Researcher: The target is a bacterial orphan protein: MKLLHLQLFWYEKHHTLLEMEDLPVLTPTQEQELKEWVKCRRKILSYEAHQQPWVKVNVDGFSSTLHLKPNGTLVEQDLFSEKKLQGLWKVNDGFLFIKVISGEFIVEYQIVGNTQQNIHCGIEYINGRLSTYSKFIQTK

The starting nanobody is: QLQLVESGGGLVQAGGSLRLSCTASGSTEYAGWFRQGPGKEREFVAVISRSSGSTYYVDSVKGRFTISRDNAKNTLYLQMNSLKSEDTAVYYCAAFDITSPGDDYWGKGTRVTVSS

The two are predicted to dock like this:
């Protein structure tokens, strides 16, 4: 069982974002629900990650684009302020990891693929602390 | 449980206009349009936020397509102007939430054919 899967599943079912250390021990019913939820996930591959821009959306209506380059660098651009943030990305065990620098803050996105759709989900961290859940649109 | 029904597709000449509609059985935080052209993978077209009204478009449609929403009718629109043959596709309405997420919702699609 992967903790990122459990963390995202828990948020999607209970609408409460928990640190990995606070994730509950699942009941047998919840374990079955997690297994069904995991069947709708897929691995993100490195070659697909940089073929198109991504659009990040969150609960506050804040939106940005993520432009991933083949060399593992990226630019995040806020849709409304033209601010550009520099960052790095990689795929590890089928999860897309992104880190960007925003002033004195390091912002991290951990993204899990959806088998049936262009809309994926992920967790955001700011300076290693849990921040929010977001959707990530793979534009192609 | 949310149901999405697209309408407004059809045959149109290049340079023409078409308005797509998507009626939802309820509201969501975000709604958008995707399309799948012949022999192609489904691709993003546009998205709109319910709370802020903010929009984002794929570069190939900027300045030609406009996404909008009528919250009272739970209806999403895509106004497509200056249509090109490469806009020929099945257009899908999508809707999703962030604060109470679950499965994302998709319509069955409406076909747009742009003849030259």
């Amino acid at each position: 069982m992967k903790l990122l899967h459990l963390q995202l599943f828990w948020y999607e079912k209970h609408h409460t974002l928990l640190e990995m250390e606070d994730l509950p021990v699942l009941t047998p019913t919840q374990e079955q629900e997690l297994k069904e939820w995991v069947k709708c996930r897929r691995k993100i591959l490195s070659y697909e990650a940089h073929q198109q821009p991504w659009v990040k959306v969150n609960v506050d209506g804040f939106s940005s684009t993520l432009h991933l380059k083949p060399n593992g660098t990226l630019v995040e651009q806020d849709l409304f302020s033209e601010k550009k943030l520099q960052g790095l990305w990689k795929v590890n065990d089928g999860f897309l990891f992104i880190k960007v620098i925003s002033g004195e803050f390091i912002v991290e996105y951990q993204i899990v693929g959806n088998t049936q759709q262009n809309i994926h989900c992920g967790i955001e961290y700011i300076n290693g602390r849990l921040s929010t859940y977001s959707k990530f649109i793979q534009t192609k | 449980q949310l149901q999405l029904v697209e309408s407004g597709g059809g045959l149109v000449q290049a340079g023409g206009s078409l308005r797509l509609s998507c009626t939802a059985s309820g509201s969501t935080e975000y709604a958008g349009w995707f399309r799948q052209g012949p022999g192609k993978e489904r691709e993003f077209v546009a998205v709109i936020s319910r709370s802020s009204g903010s929009t984002y478009y794929v570069d190939s449609v900027k300045g030609r397509f406009t996404i909008s929403r009528d919250n009272a009718k739970n209806t999403l629109y895509l106004q497509m102007n200056s249509l090109k043959s490469e806009d020929t596709a099945v257009y899908y309405c999508a809707a999703f939430d962030i604060t109470s997420p679950g499965d994302d919702y998709w319509g069955k699609g409406t076909r747009v054919t742009v003849s030259s």

Modeller: All structures and outcomes here are computed predictions, not measurements, and real binding may differ.

Researcher: Numbering each chain sequentially, round one makes the binder swaps p.Ser100Ile and p.Asp104Val. What happens?

Modeller: The pair is predicted to impair binding severely. Binder Ser100 lies against target His15, while binder Asp104 touches target Gln117 and Ile119 and forms a salt bridge with Lys135. Valine cannot pair with that charge, which may matter, but the variant has no reliable placement to inspect. The starting design stays.

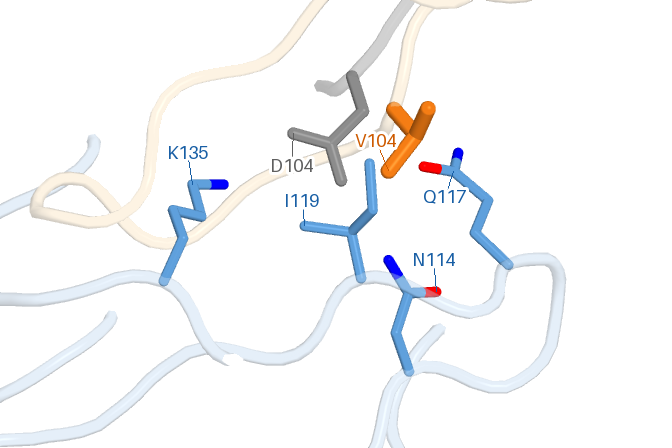
Swap p.Asp104Val overlaid on the earlier pose, with the old side chain gray, the new one orange, and target Gln117, Ile119 and Lys135 blue. Here and below, any dashes link polar atoms that lie close in one sampled model; some don't hold up in repeat predictions, and the text doesn't count them.

Researcher: What about p.Ser100Gly with p.Gly102Ser?

Modeller: They are expected to hurt badly. Glycine removes the side chain that meets target His15, and serine adds one where binder Gly102 grazes target Lys135. Both could alter the loop's preferred shape, though the new contacts are too uncertain to say.

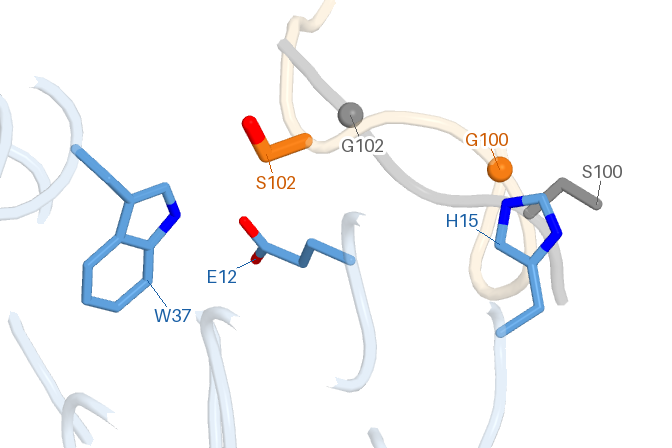
Swaps p.Ser100Gly and p.Gly102Ser, with target Glu12, His15 and Trp37.

Researcher: And p.Thr99Tyr with p.Asp104Val?

Modeller: The modelled interaction gets much weaker, with no dependable pose. Binder Thr99 touches target Val59 and hydrogen-bonds through its backbone to target Tyr11. A large ring might disturb that fit, but the charge at binder position 104 disappears too.

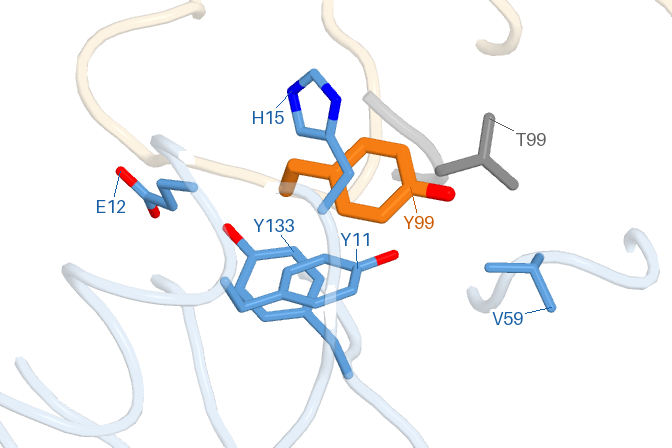
Swap p.Thr99Tyr overlaid on the earlier pose, with target Tyr11, His15 and Val59.

Researcher: Round four combines p.Phe96Ile and p.Ile98Tyr.

Modeller: That is predicted to impair binding greatly. Binder Phe96 rests on target Val57, Ile119 and Lys135, and binder Ile98 on target Val57, Asn58, Val59, Tyr133 and Lys135. Shrinking one while enlarging the other plausibly spoils this largely hydrophobic packing, although no clear arrangement emerges.

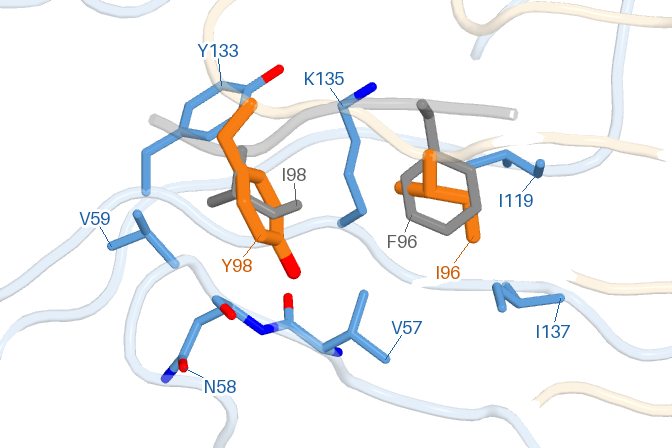
Swaps p.Phe96Ile and p.Ile98Tyr, with target Val57, Val59, Ile119 and Tyr133.

Researcher: How do p.Ser51Ala and p.Ile98Val fare?

Modeller: They are expected to help, and this becomes the best design so far. Binder Val98 keeps isoleucine's backbone hydrogen bond to target Tyr11 and all its packing partners except Val57. Binder position 51 has no consistent contact before or after, and binder Asp104 leaves target Gln117. These contacts don't explain the gain.

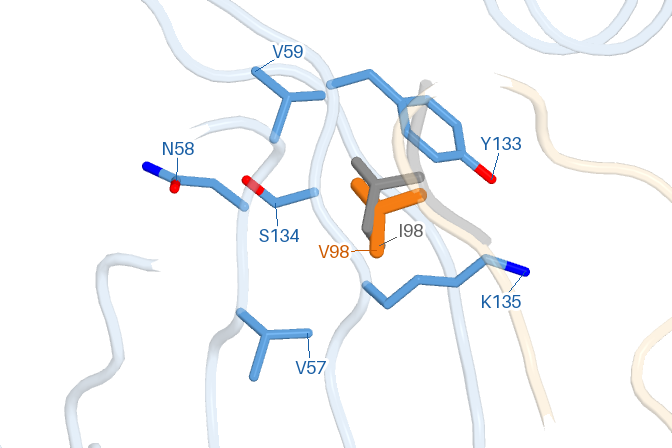
Swap p.Ile98Val, with target Val57, Asn58, Val59 and Tyr133.

Researcher: On that design, what do p.Ser100Gly and p.Pro101Ile do?

Modeller: They make the modelled interaction far weaker, leaving the binder's position uncertain. Binder Pro101 nestles against target Tyr11, Glu12 and Tyr133, beside binder Ser100 on target His15. Losing rigid proline while adding flexible glycine may loosen the loop.

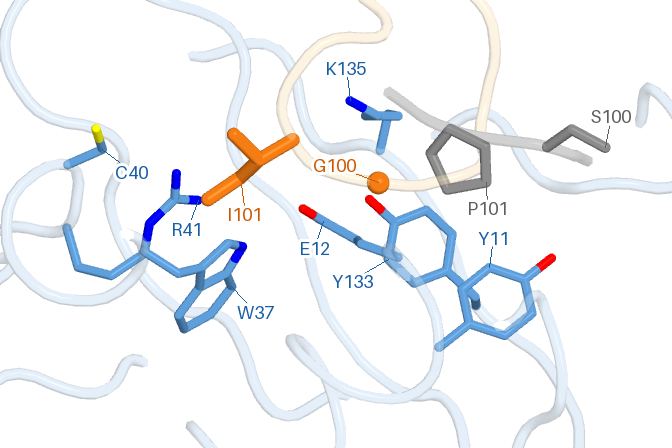
Swaps p.Ser100Gly and p.Pro101Ile overlaid on the earlier pose, with target Tyr11, Glu12 and Tyr133.

Researcher: Next are p.Tyr56His and p.Val98Ala.

Modeller: These are expected to hurt considerably. Binder His56 keeps target Val55 and Leu79 but loses Thr65. Binder Ala98 reaches only target Val57 and Asn58, giving up Val59, Tyr133, Lys135 and the bond to Tyr11. Alanine seems too short to span this site, and gains elsewhere, including a salt bridge from binder Glu43 to target Lys140, don't compensate.

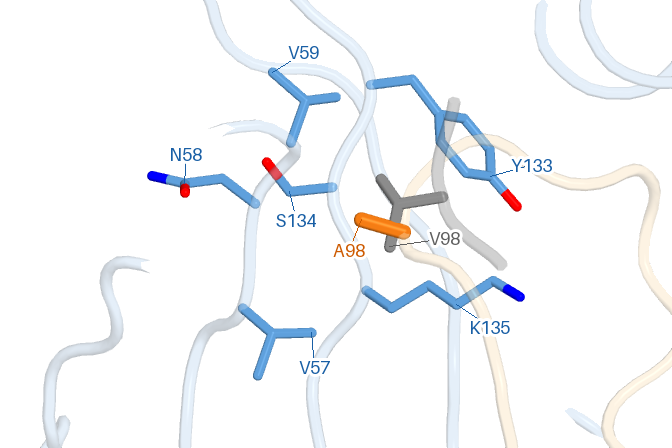
Swap p.Val98Ala, with target Val57, Asn58, Val59 and Tyr133.

Researcher: What if p.Ser100Ile and p.Asp104Val return, now on the best design so far?

Modeller: Again they are predicted to impair binding severely. The serine against target His15 and the salt bridge to target Lys135 go together, and without a trustworthy pose their effects remain entangled.

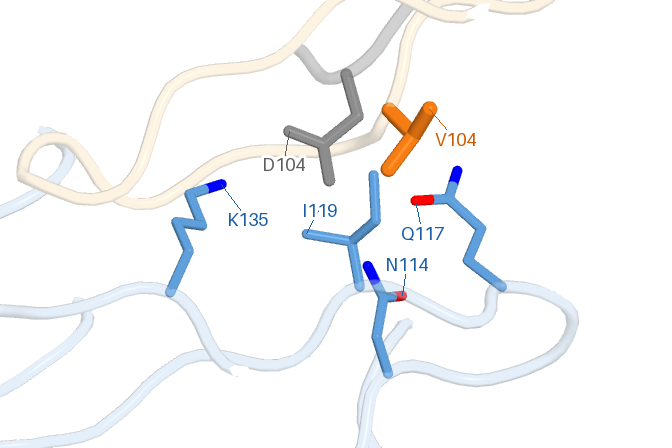
Swap p.Asp104Val overlaid on the earlier pose, with target Asn114, Gln117 and Lys135.

Researcher: And p.Tyr30Phe with p.Ser100Thr?

Modeller: The modelled interaction gets weaker. Binder Phe30 keeps tyrosine's contact with target Val57 and adds Asn58, Gly61 and Phe62, while binder Thr100 still meets target His15. However, binder Val98 loses its backbone bond to target Tyr11. Broader packing in one place need not improve the whole.

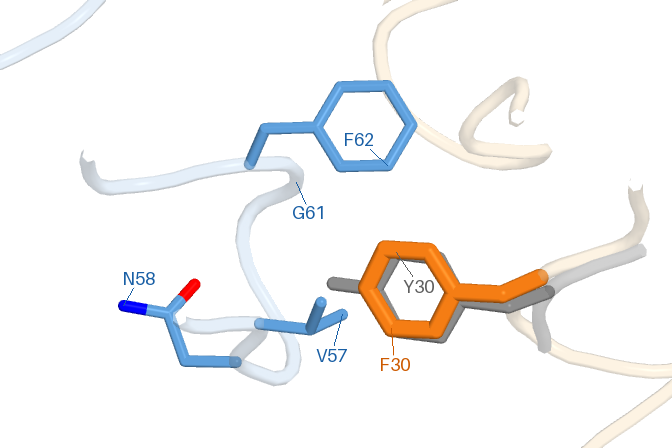
Swap p.Tyr30Phe, with target Val57, Asn58, Gly61 and Phe62.

Researcher: Round ten pairs p.Val98Ile with p.Asp104Val.

Modeller: This is expected to hurt greatly, and no reliable pose results. Isoleucine already fits binder position 98 in the starting design, so suspicion falls on binder Val104, which offers target Lys135 no polar partner.

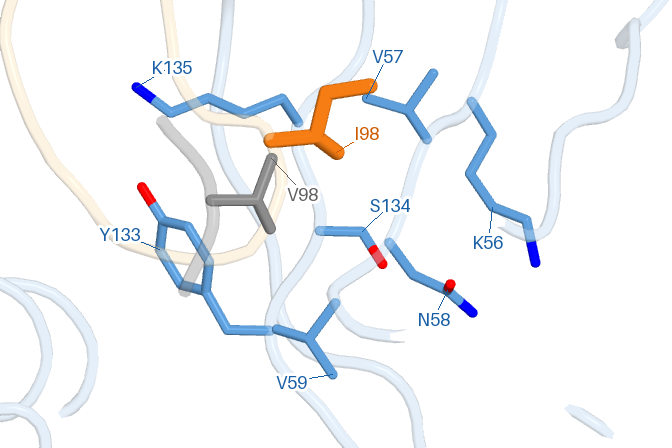
Swap p.Val98Ile overlaid on the earlier pose, with target Asn58, Val59, Tyr133 and Lys135.

Researcher: What comes of p.Ser54Ala and p.Val98Tyr?

Modeller: A much weaker modelled interaction, with the placement unresolved. Binder Ser54 normally touches target Phe80, and binder Val98 fits among target Asn58, Val59, Tyr133 and Lys135. Tyrosine may be too bulky there, as in round four, though neither round isolates it.

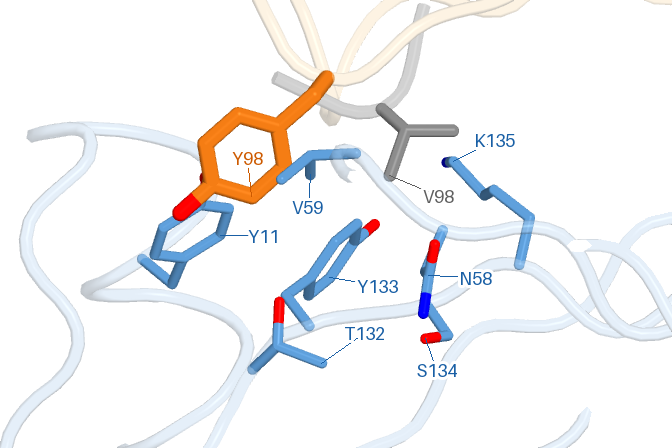
Swap p.Val98Tyr, with target Tyr11, Val59, Tyr133 and Lys135.

Researcher: How about p.Tyr56Val and p.Ser100Ala?

Modeller: Together they are predicted to improve binding, and both carry forward. Binder Val56 keeps target Val55 and Leu79 while releasing Thr65, and binder Ala100 stays on target His15. Binder Tyr30 gains packing and a hydrogen bond with target Gly61's backbone, and binder Phe44 reaches target Val55. A compact hydrophobic residue at 56 may let its neighbours settle closer.

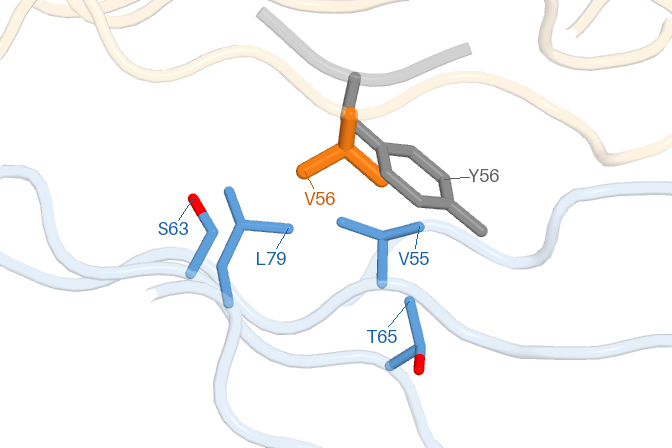
Swap p.Tyr56Val, with target Val55, Thr65 and Leu79.

Researcher: From there, p.Thr55Val and p.Val98Ser?

Modeller: They are expected to hurt badly. Binder position 55 only brushes target Leu79 either way. Binder Ser98 touches target Val57 and Asn58 and hydrogen-bonds to Val59's backbone, but loses Tyr133 and Lys135. Binder Phe96 also leaves that lysine. The new bond seems a poor substitute for valine's packing.

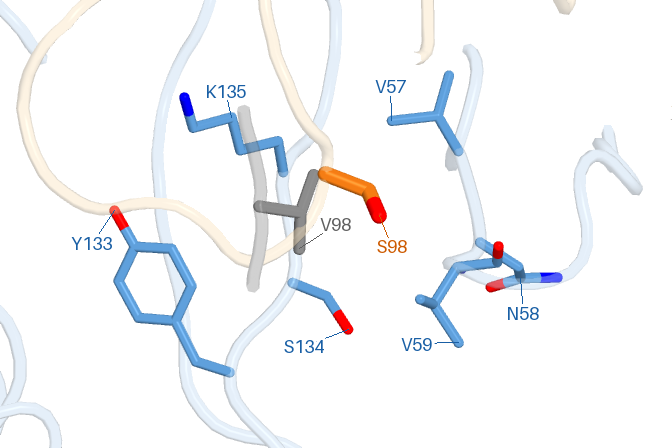
Swap p.Val98Ser, with target Val57, Asn58, Val59 and Lys135.

Researcher: Round fourteen brings p.Ala100Ser and p.Asp104Asn.

Modeller: The modelled interaction gets stronger, making this the best design so far. Binder Ser100 meets target His15, as alanine does. Binder Asn104 trades the salt bridge for hydrogen bonds to target Gln117 and Lys135, and leans on Ile119. So negative charge appears dispensable here; what valine lacks may be hydrogen bonding. Still, the two swaps share the credit.

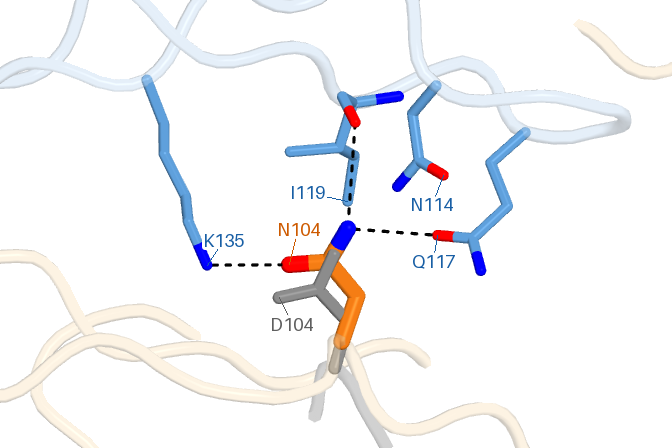
Swap p.Asp104Asn, with target Gln117, Ile119 and Lys135.

Researcher: With those kept, what about p.Tyr30Trp and p.Pro101Arg?

Modeller: They are predicted to impair binding sharply. Binder Trp30 keeps most of tyrosine's contacts, adding target Phe62 but losing the bond to Gly61. Binder Arg101 abandons proline's seat on target Tyr11, Glu12 and Tyr133 and merely skims His15, which looks like the greater loss.

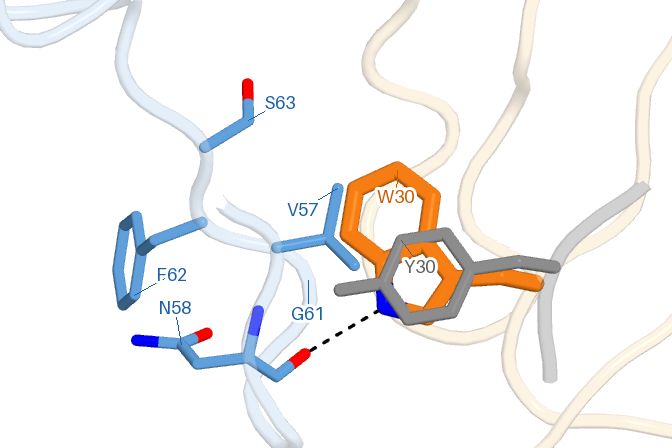
Swap p.Tyr30Trp, with target Val57, Asn58, Gly61 and Phe62.

Researcher: And p.Tyr30Thr with p.Val98Phe?

Modeller: The modelled interaction becomes far weaker. Binder Thr30 retains only target Val57, losing the bonds to Asn58 and Gly61. Binder Phe98 keeps valine's partners and adds target Val57 and a backbone bond to His15, yet binder Phe34 and Arg42 lose target Asn118. The ring may fit only by shifting the binder, or the missing tyrosine may be responsible.

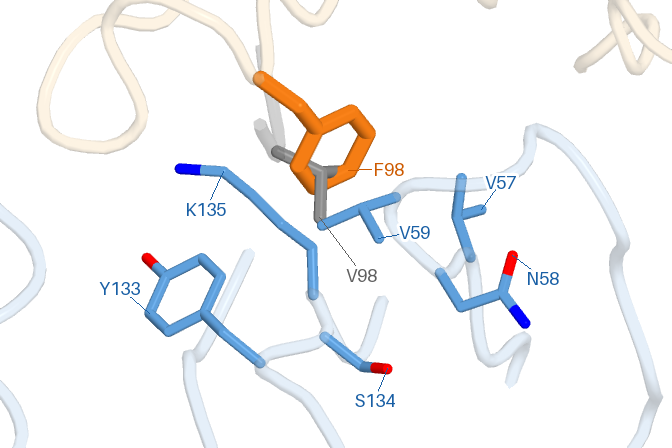
Swap p.Val98Phe, with target Val57, Val59, Tyr133 and Lys135.

Researcher: What do p.Val98Ile and p.Ser100Gly give?

Modeller: Predicted binding is essentially unchanged, so neither is kept. Binder Ile98 packs as valine does and gains a backbone bond to target Tyr11, while binder Thr99 and Pro101 lose hold of that tyrosine. Binder Gly100 scarcely reaches target Glu12 and His15. Gains and losses may cancel, and glycine's tolerance here points toward its partner swaps in rounds two and six.

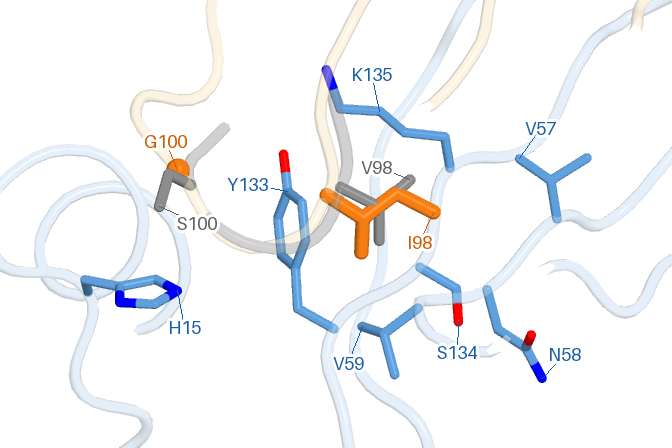
Swaps p.Val98Ile and p.Ser100Gly, with target His15, Val59 and Tyr133.

Researcher: What happens with p.Ser49Thr and p.Phe96Asp?

Modeller: They are expected to hurt severely, so the best design so far stands. Before the swaps, binder Ser49 sits against target Gly61, and binder Phe96 covers target Val57, Ile119 and Lys135. Aspartate puts a short, charged side chain on that largely hydrophobic patch, where shedding its water is probably costly. The variant has no settled pose, though, and the bulkier threonine could also contribute.

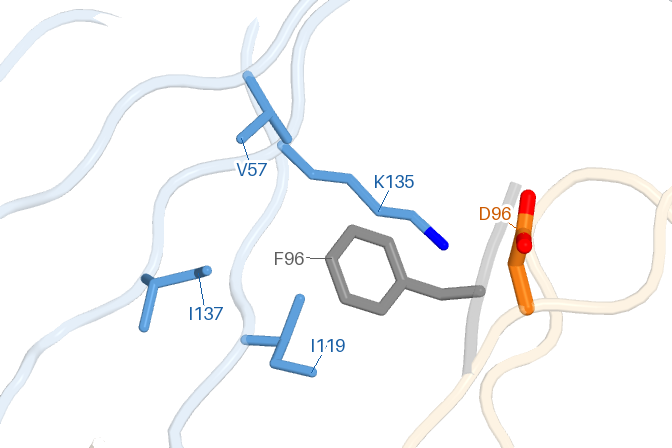
Swap p.Phe96Asp overlaid on the earlier pose, with target Val57, Ile119, Lys135 and Ile137.

Researcher: Which design ranks highest overall?

Modeller: Round fourteen's, which is predicted to bind far better than the start. It carries p.Ser51Ala, p.Tyr56Val, p.Ile98Val and p.Asp104Asn.

Its sequence is: QLQLVESGGGLVQAGGSLRLSCTASGSTEYAGWFRQGPGKEREFVAVISRASGSTVYVDSVKGRFTISRDNAKNTLYLQMNSLKSEDTAVYYCAAFDVTSPGDNYWGKGTRVTVSS

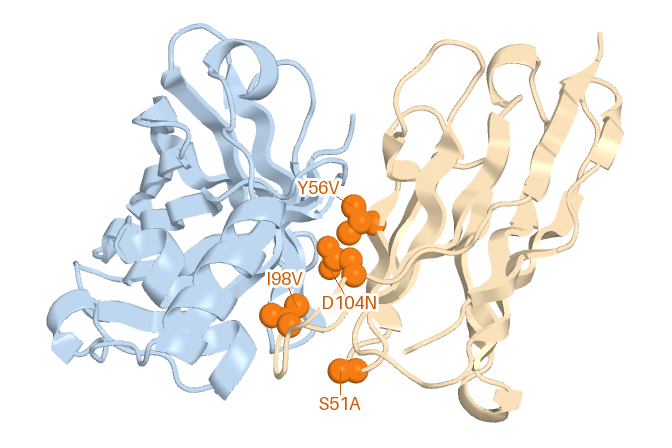
The whole final complex, target pale blue and binder pale orange, with side chains that differ from the start as orange spheres.

Researcher: What does this target want from a binder?

Modeller: The predictions favor hydrophobic cover for the target's strands, with binder Phe34, Phe44, Val56 and Phe96 spread over target Val55, Val57, Ile119 and Ile137. Binder position 98 suits a medium, branched side chain, valine or isoleucine, bridging target Val59 and Tyr133.

Around that core, they favor binder Tyr30, whose ring packs while its hydroxyl bonds to the target's backbone, and binder Pro101 against target Tyr11 and Glu12. Binder position 104 suits a polar partner for target Lys135, with asparagine also joining binder Trp106 in bonding to target Gln117. Binder position 100 accepts small residues: serine, alanine or glycine.

The predictions disfavor variants with tiny or aromatic residues at binder position 98, valine at 104, or replacements for Tyr30, Phe96 or Pro101. Because the swaps come in pairs, each single-position preference remains an inference.